Mutating a nanobody against the acyltransferase YncA

The starting design is a nanobody that sits across several helices, loops and strands of its target, the L-amino acid N-acyltransferase YncA from Actinomycetes. Nothing here has been made or tested in a lab, so every structure and binding effect is a prediction.

Target: MLRPATAADAELLFSWANDPETRARSFSGTAITWSDHLQWFTALLADTERALWLLESDGRAVASIRFEPFGDRARVSVQVAPGERGQGHGRRVVAEASALYVSASGRGLLAEVKPDNAASIAVFEAAGFHRAADQVDGARRYVLEPVRSGGDGAD

Starting nanobody: QVQLVETGGGLVQAGGSLRLSCAASGSISSISNMGWFRQAPGKEREFVATIRLGSGTTYYADSVKGRFTISRDNGKNMVYLQMHSLKPEDTAIYYCAAAYDYDASSPSDFDYWGQGTQVTVSS

A model of the two together, with the target as the first chain:
């Protein structure tokens, strides 16, 4: 079940951000402070231009997805809960939430994925995203357009 | 929608100092990270410094540590880069950037960019 995040999710999402595997791949590698997390999360919840949704399975959150303004589109960011990886939750959350967001907002979506991240590429392609022109910095851009935007959304 | 405007660039001799300013306007309450990047002719845009707006925690590229200081005002609408001991290799266009994500570090992590300000360090 897909639901909006609420203030009650702050500690859960803080724990996901501080998961050791997540920290090992981050810029600093150091733990995230509660102050930074709470300011970010509080601002996100108050921002009518952004969305954070949680995918629940068996009464627990298994993935999150964010939509944040990026030009005329929204940028998509996905995280799978620590310990829930490899069970298709990323694929499911992208498919369900992208369809809902585009329908509700009328905005197209953008995901930026490194070329060597075959898992993420497969997830976005399966959700109907199509590769756009290459992005500066070596990341690939995948886009999903509203159904009404100039044909069938194939670019 | 966030707009960023850099000022303070110019010509300076090696060993000199400059202070760059970045004014943010628009929907700035949603920004959790701001920073500076630079691009020399023929090179890719590279990270210089960032500041997390919640904690004030700063990060620097190794090439500028000890010489550059990033700081911000209380309203989160101004970010500064104080540059000391400037070298010719610091010559570049300096860009202010802002991100929703407090853990942003590469150019693709930033959601908003200024137009840039030129810094030229002569020998």
């Amino acid at each position: 079940m897909l639901r909006p995040a609420t203030a009650a999710d702050a500690e859960l999402l803080f724990s996901w951000a501080n998961d050791p595997e997540t920290r090992a791949r981050s810029f600093s590698g150091t733990a995230i402070t509660w102050s930074d997390h709470l300011q970010w999360f509080t601002a996100l919840l108050a921002d009518t231009e952004r969305a954070l949704w949680l995918l629940e399975s068996d009464g627990r959150a298994v993935a999150s997805i964010r939509f944040e303004p990026f030009g005329d589109r929204a940028r998509v960011s996905v995280q799978v809960a620590p310990g829930e990886r490899g069970q298709g939750h990323g694929r499911r959350v992208v498919a369900e939430a992208s369809a809902l967001y585009v329908s509700a907002s009328g905005r197209g979506l953008l995901a930026e994925v490194k070329p060597d991240n075959a898992a993420s590429i497969a997830v976005f392609e399966a959700a109907g995203f199509h590769r756009a022109a290459d992005q500066v910095d070596g990341a690939r851009r995948y886009v999903l357009e509203p159904v009404r935007s100039g044909g069938d959304g194939a670019d | 929608q966030v707009q960023l405007v850099e000022t303070g660039g110019g010509l300076v001799q090696a060993g000199g100092s400059l202070r760059l300013s970045c004014a943010a306007s628009g929907s700035i309450s949603s920004i959790s990270n701001m920073g500076w990047f630079r691009q020399a002719p023929g090179k890719e845009r590279e990270f210089v410094a960032t500041i997390r707006l919640g904690s004030g925690t700063t990060y620097y590229a190794d090439s500028v540590k000890g010489r550059f200081t990033i700081s911000r005002d209380n309203g989160k609408n101004m970010v500064y880069l104080q540059m000391h001991s400037l070298k010719p290799e610091d010559t570049a266009i300096y860009y202010c950037a802002a991100a929703y994500d407090y853990d942003a570090s590469s150019p693709s992590d930033f959601d908003y960019w200024g137009q840039g300000t030129q810094v030229t360090v002569s020998s």

Numbering runs sequentially along each chain, without an antibody scheme. In CDR3, the nanobody's Y100 rests on the target's R50, E68 and P69, and its Y102 on I32, D36, H37 and W40. The same loop's D101, D103 and D111 form salt bridges with target R66, R23 and R75, respectively. CDR2 meets target D36 and F27, while CDR1 reaches W40 and D47. Mutations always refer to the nanobody, and each candidate is built on the running best and compared with it.

The first candidate carries G54A and S106D, and the predicted effect is positive. In CDR2, alanine adds a methyl group against target Q39, which glycine only grazed. In CDR3, aspartate turns an idle position into a salt bridge with target K114. Either could account for the gain, and both enter the running best.

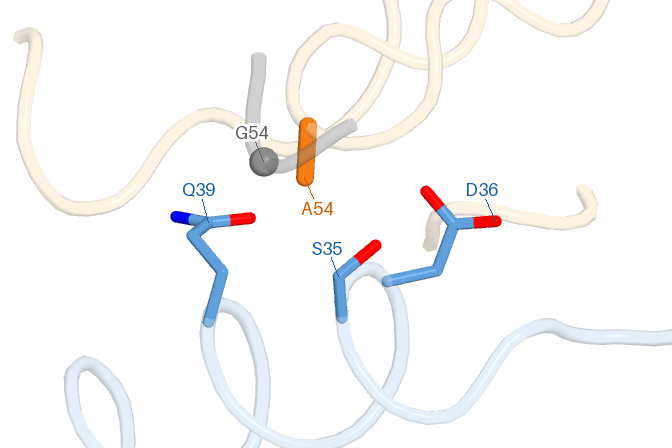
G54A beside target S35, D36 and Q39, with the old side chain in gray, the new one in orange and target residues in blue. These views use one predicted model apiece and draw its polar contacts as dashes; a bond that most other predictions lack is treated as absent in the text.

I31H with Y100H has a strongly negative predicted effect. Position 31 in CDR1 hardly reaches the target either way. H100 hydrogen-bonds to target R50 but gives up tyrosine's packing on E68 and P69, suggesting that the smaller ring covers too little of this patch.

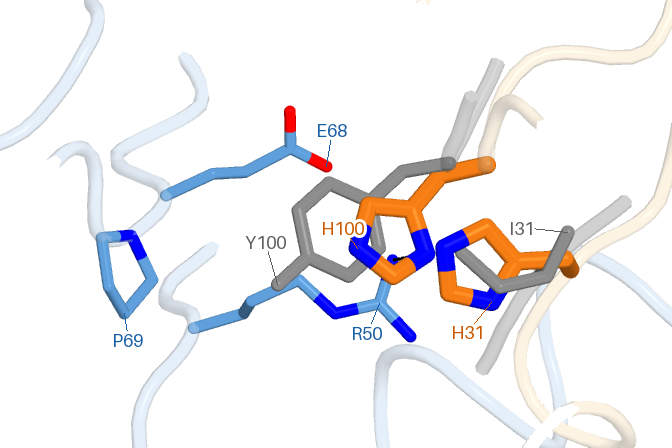
Y100H and I31H, with target R50, E68 and P69.

Next come S29A and A54G, whose predicted effect is negative. The backbone hydrogen bond from CDR1 position 29 to target Q39 disappears, as does the packing of position 54 on that glutamine. A looser hold on this helix is a plausible cause.

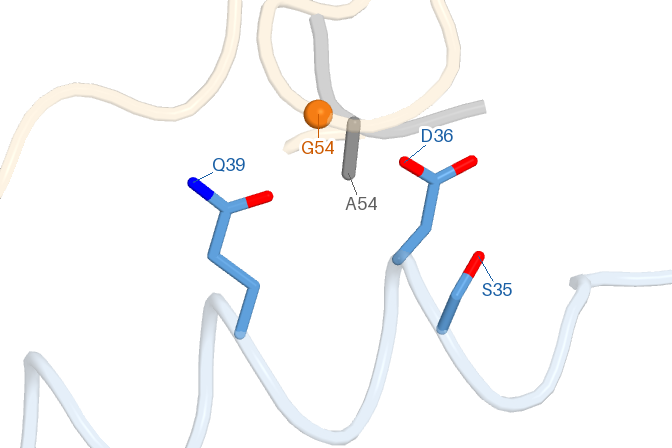
A54G near target S35, D36 and Q39.

For S32K and D103W, the prediction is negative. Both new side chains lie against target W40, but S32's hydrogen bond to target Q39 and D103's salt bridge to target R23 are gone. The added bulk apparently does not repay those polar contacts.

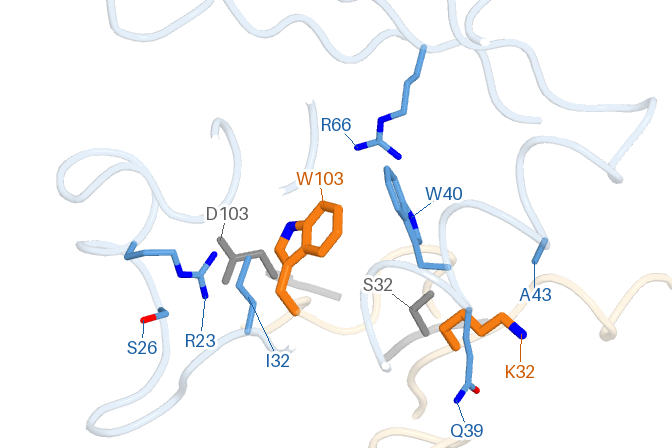
D103W and S32K amid target R23, I32, Q39 and W40.

Y59F and D111Q together are predicted to be about neutral. In CDR2, phenylalanine packs on target F27 and S28 as tyrosine did. Q111 trades the salt bridge with target R75 for packing on F70 and removes a negative charge near E68. The nanobody's D109 picks up R75, perhaps compensating. The running best stays unchanged.

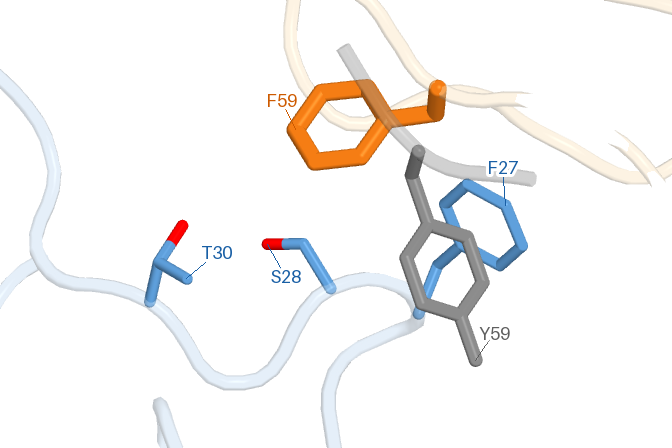
Y59F beside target F27, S28 and T30.

With S30F and F110L, the predicted effect is sharply negative. S30 had hydrogen-bonded to target D47 and R50, and F110's backbone to R75. The candidate cannot be placed reliably on the target, so there are no new contacts to explain the drop.

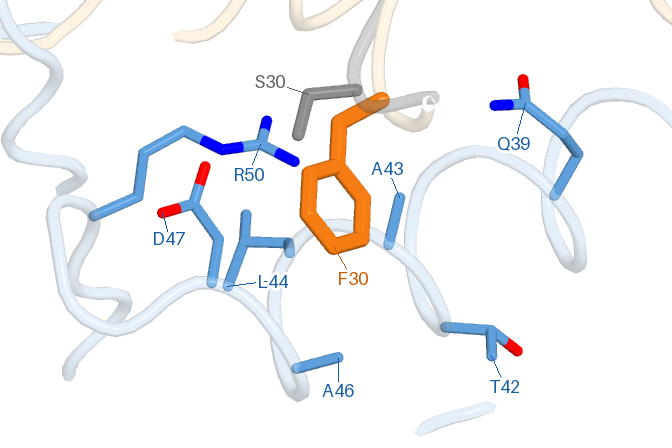
S30F overlaid on the earlier design's pose, near target A43, D47 and R50.

Y102I and D103L give a negative predicted effect. Isoleucine keeps tyrosine's contacts with target I32, D36 and W40 but misses H37. Leucine leans on target I32 and cannot pair with R23. Aliphatic side chains seem a poor substitute for the ring and charge.

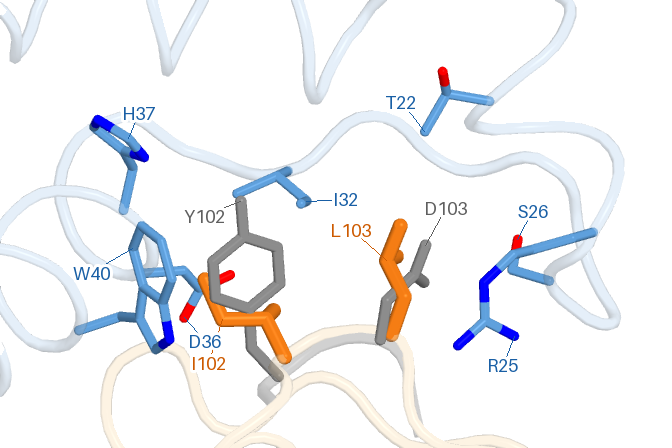
Y102I and D103L among target I32, D36, H37 and W40.

The predicted effect of R52S with F110I is negative. R52 had packed against target D36, formed a salt bridge with it and hydrogen-bonded to the backbone of A31. Serine offers only a hydrogen bond to D36. I110 keeps the backbone bond to target R75, so the loss of arginine's reach is the likelier cause.

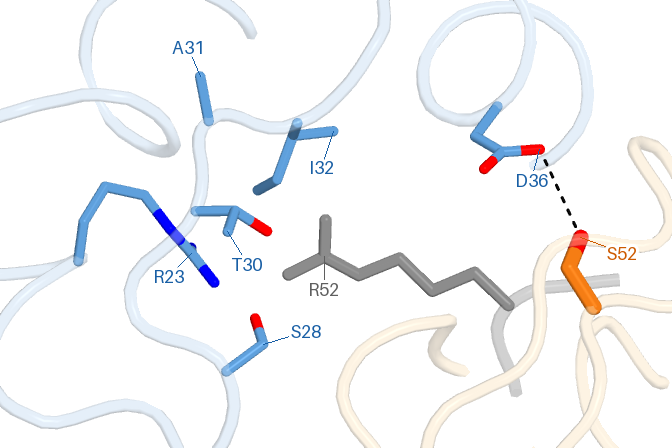
R52S with target R23, A31, I32 and D36.

Combining S108F and F110L leaves the prediction essentially unchanged, and neither is kept. Both positions still bond to target R75 through their backbones, while F108 packs on target K114 and A139 where serine touched E112. Leucine's acceptability here points toward S30F as the trouble in the earlier pairing.

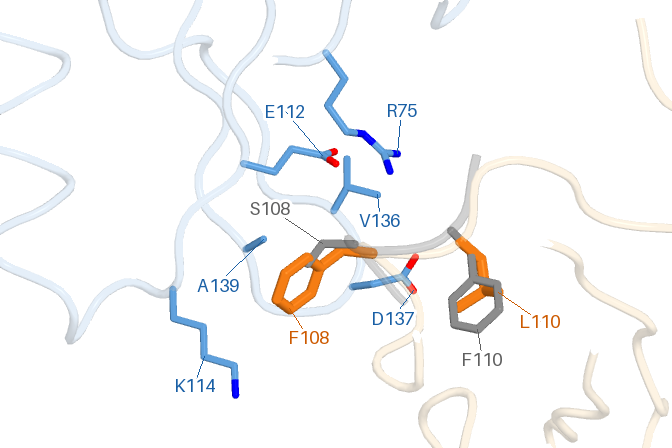
S108F and F110L near target R75, E112, K114 and A139.

S30V with Y59F has a roughly neutral predicted effect and is set aside. Valine cannot make serine's hydrogen bonds to target D47 and R50, which suggests they contribute little. F59 again preserves the packing on target F27 and S28, so tyrosine's hydroxyl looks dispensable.

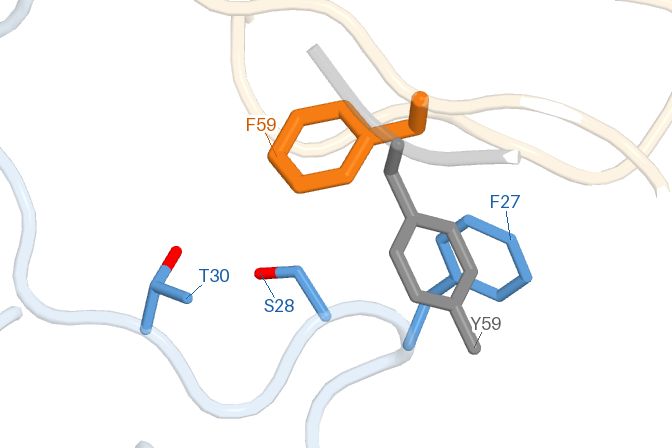
Y59F with target F27, S28 and T30.

Mutating D101Y and D109E yields a positive predicted effect. Y101 exchanges the salt bridge to target R66 for packing on both R66 and W40, neighbors well suited to an aromatic ring. E109 only skims target R75, as aspartate did, making tyrosine the more probable contributor. Both join the running best, even though R52 loses its salt bridge to target D36.

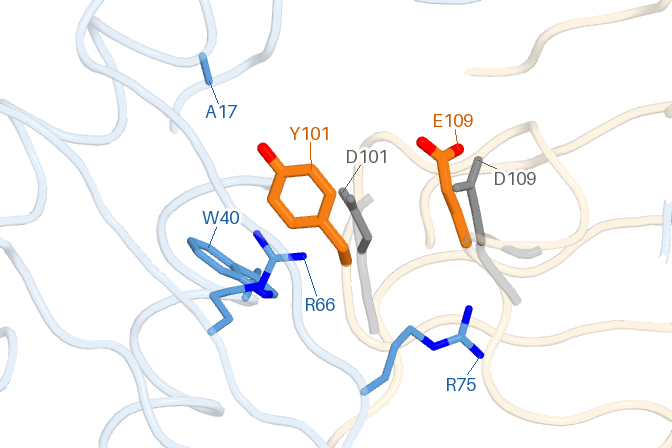
D101Y and D109E, with target W40, R66 and R75.

For R52M and Y100E, the predicted effect is heavily negative. Methionine still packs on target D36 but drops the hydrogen bond to A31's backbone. E100 gains a salt bridge with target R50, yet loses the packing on E68 and P69 and brings a like charge near E68. As with histidine, a polar link to R50 seems unable to replace tyrosine's coverage.

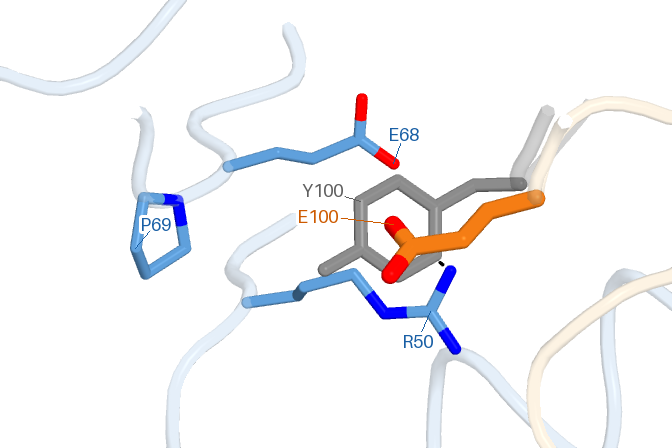
Y100E beside target R50, E68 and P69.

S32G and A104G produce a large negative predicted effect. G32 loses the hydrogen bond to target Q39, and framework F47 comes off target F27. Position 104 has no stable contact before or after. These changes hardly explain so large a drop, though two glycines might loosen CDR1 and CDR3.

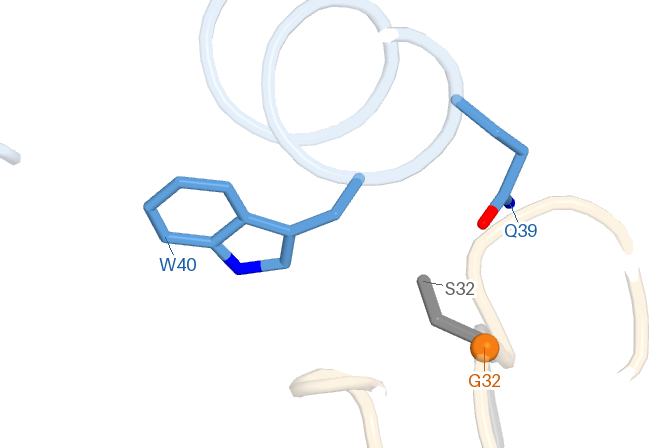
S32G near target Q39 and W40.

Swapping in Y101V and Y102R is negative in the prediction. Valine falls short of target W40 and R66. Arginine covers the same target residues as Y102 but loses its hydrogen bond to H37. Broad rings appear to fit this area better.

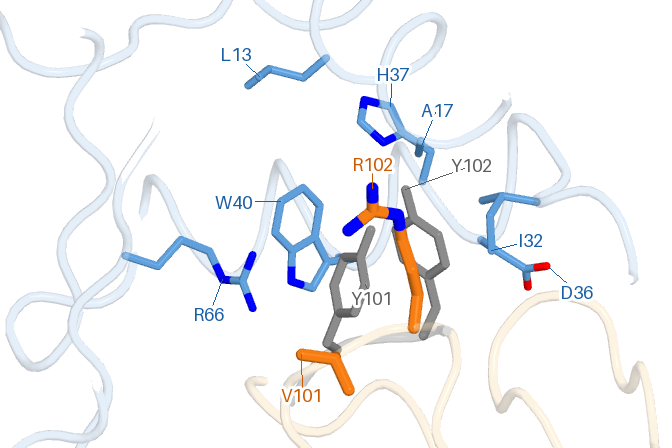
Y102R and Y101V among target I32, D36, H37, W40 and R66.

S30R and A54V bring a positive predicted effect. Where serine had come to make only faint contact, arginine reaches the acidic target residues D47 and E49 and forms salt bridges. Valine extends alanine's packing on target D36 and Q39 to S35. Their shares cannot be separated, and both pass into the running best.

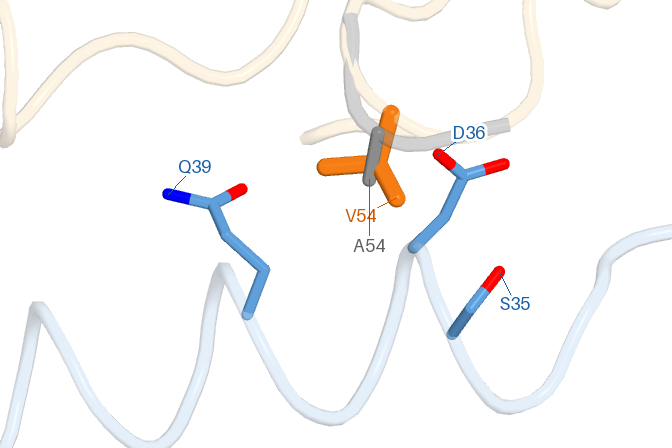
A54V with target S35, D36 and Q39.

With I31F and D103T, the prediction turns strongly negative. F31 finds no lasting contact, and T103 touches target I32 in place of the salt bridge to R23. Elsewhere, S32 loses its bond to target Q39 and framework R45 its salt bridge to D137. Losing the aspartate's charge may matter, but so may a disturbance of CDR1.

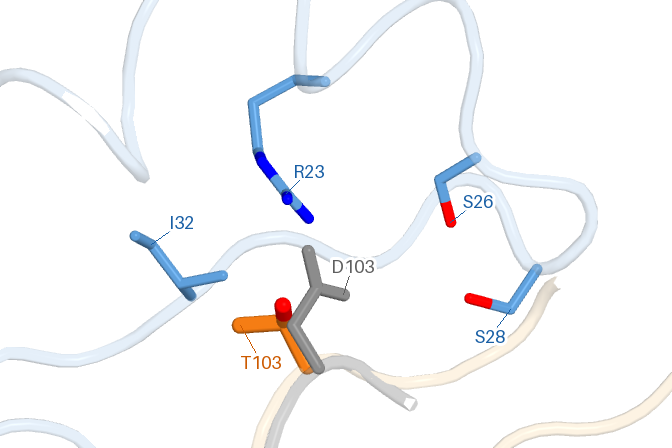
D103T near target R23, S26, S28 and I32.

The best design overall is the S30R and A54V candidate, which differs from the start by S30R, G54V, D101Y, S106D and D109E. Its interface is modelled with confidence, and its predicted binding is much better than the starting design's.

Final nanobody: QVQLVETGGGLVQAGGSLRLSCAASGSISRISNMGWFRQAPGKEREFVATIRLVSGTTYYADSVKGRFTISRDNGKNMVYLQMHSLKPEDTAIYYCAAAYYYDASDPSEFDYWGQGTQVTVSS

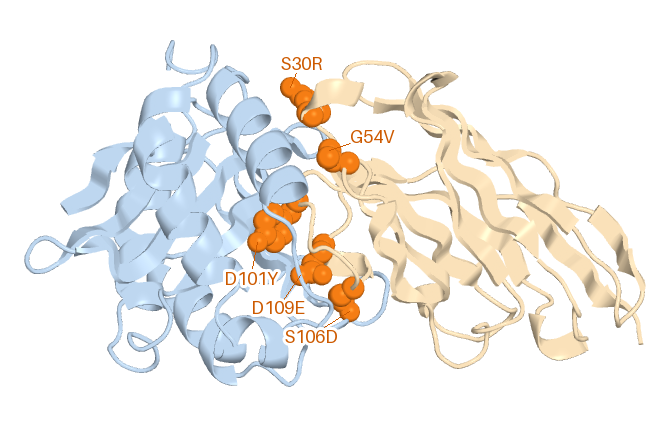
The final complex, with the target in pale blue, the nanobody in pale orange and side chains that differ from the start as orange spheres.

For this target, the predictions favor an aromatic core in CDR3: Y100 over target R50, E68 and P69, Y101 against W40 and R66, and Y102 on the patch from I32 to W40. Around it they favor matched charges, with the nanobody's D103 facing target R23, D106 facing K114, and R30 facing D47 and E49. CDR2 does best with a compact hydrophobic side chain at 54, a long polar arginine at 52 and a ring at 59, while CDR1's S32 supplies a hydrogen bond to target Q39. Positions 108 and 110 hold target R75 through their backbones and appear more tolerant.

Because mutations came in pairs, individual assignments remain inferences. With that caveat, the predictions argue against replacing the CDR3 tyrosines, removing the charge at 103, putting a bulky ring at 30, introducing glycine in these loops, or changing I31 and S32.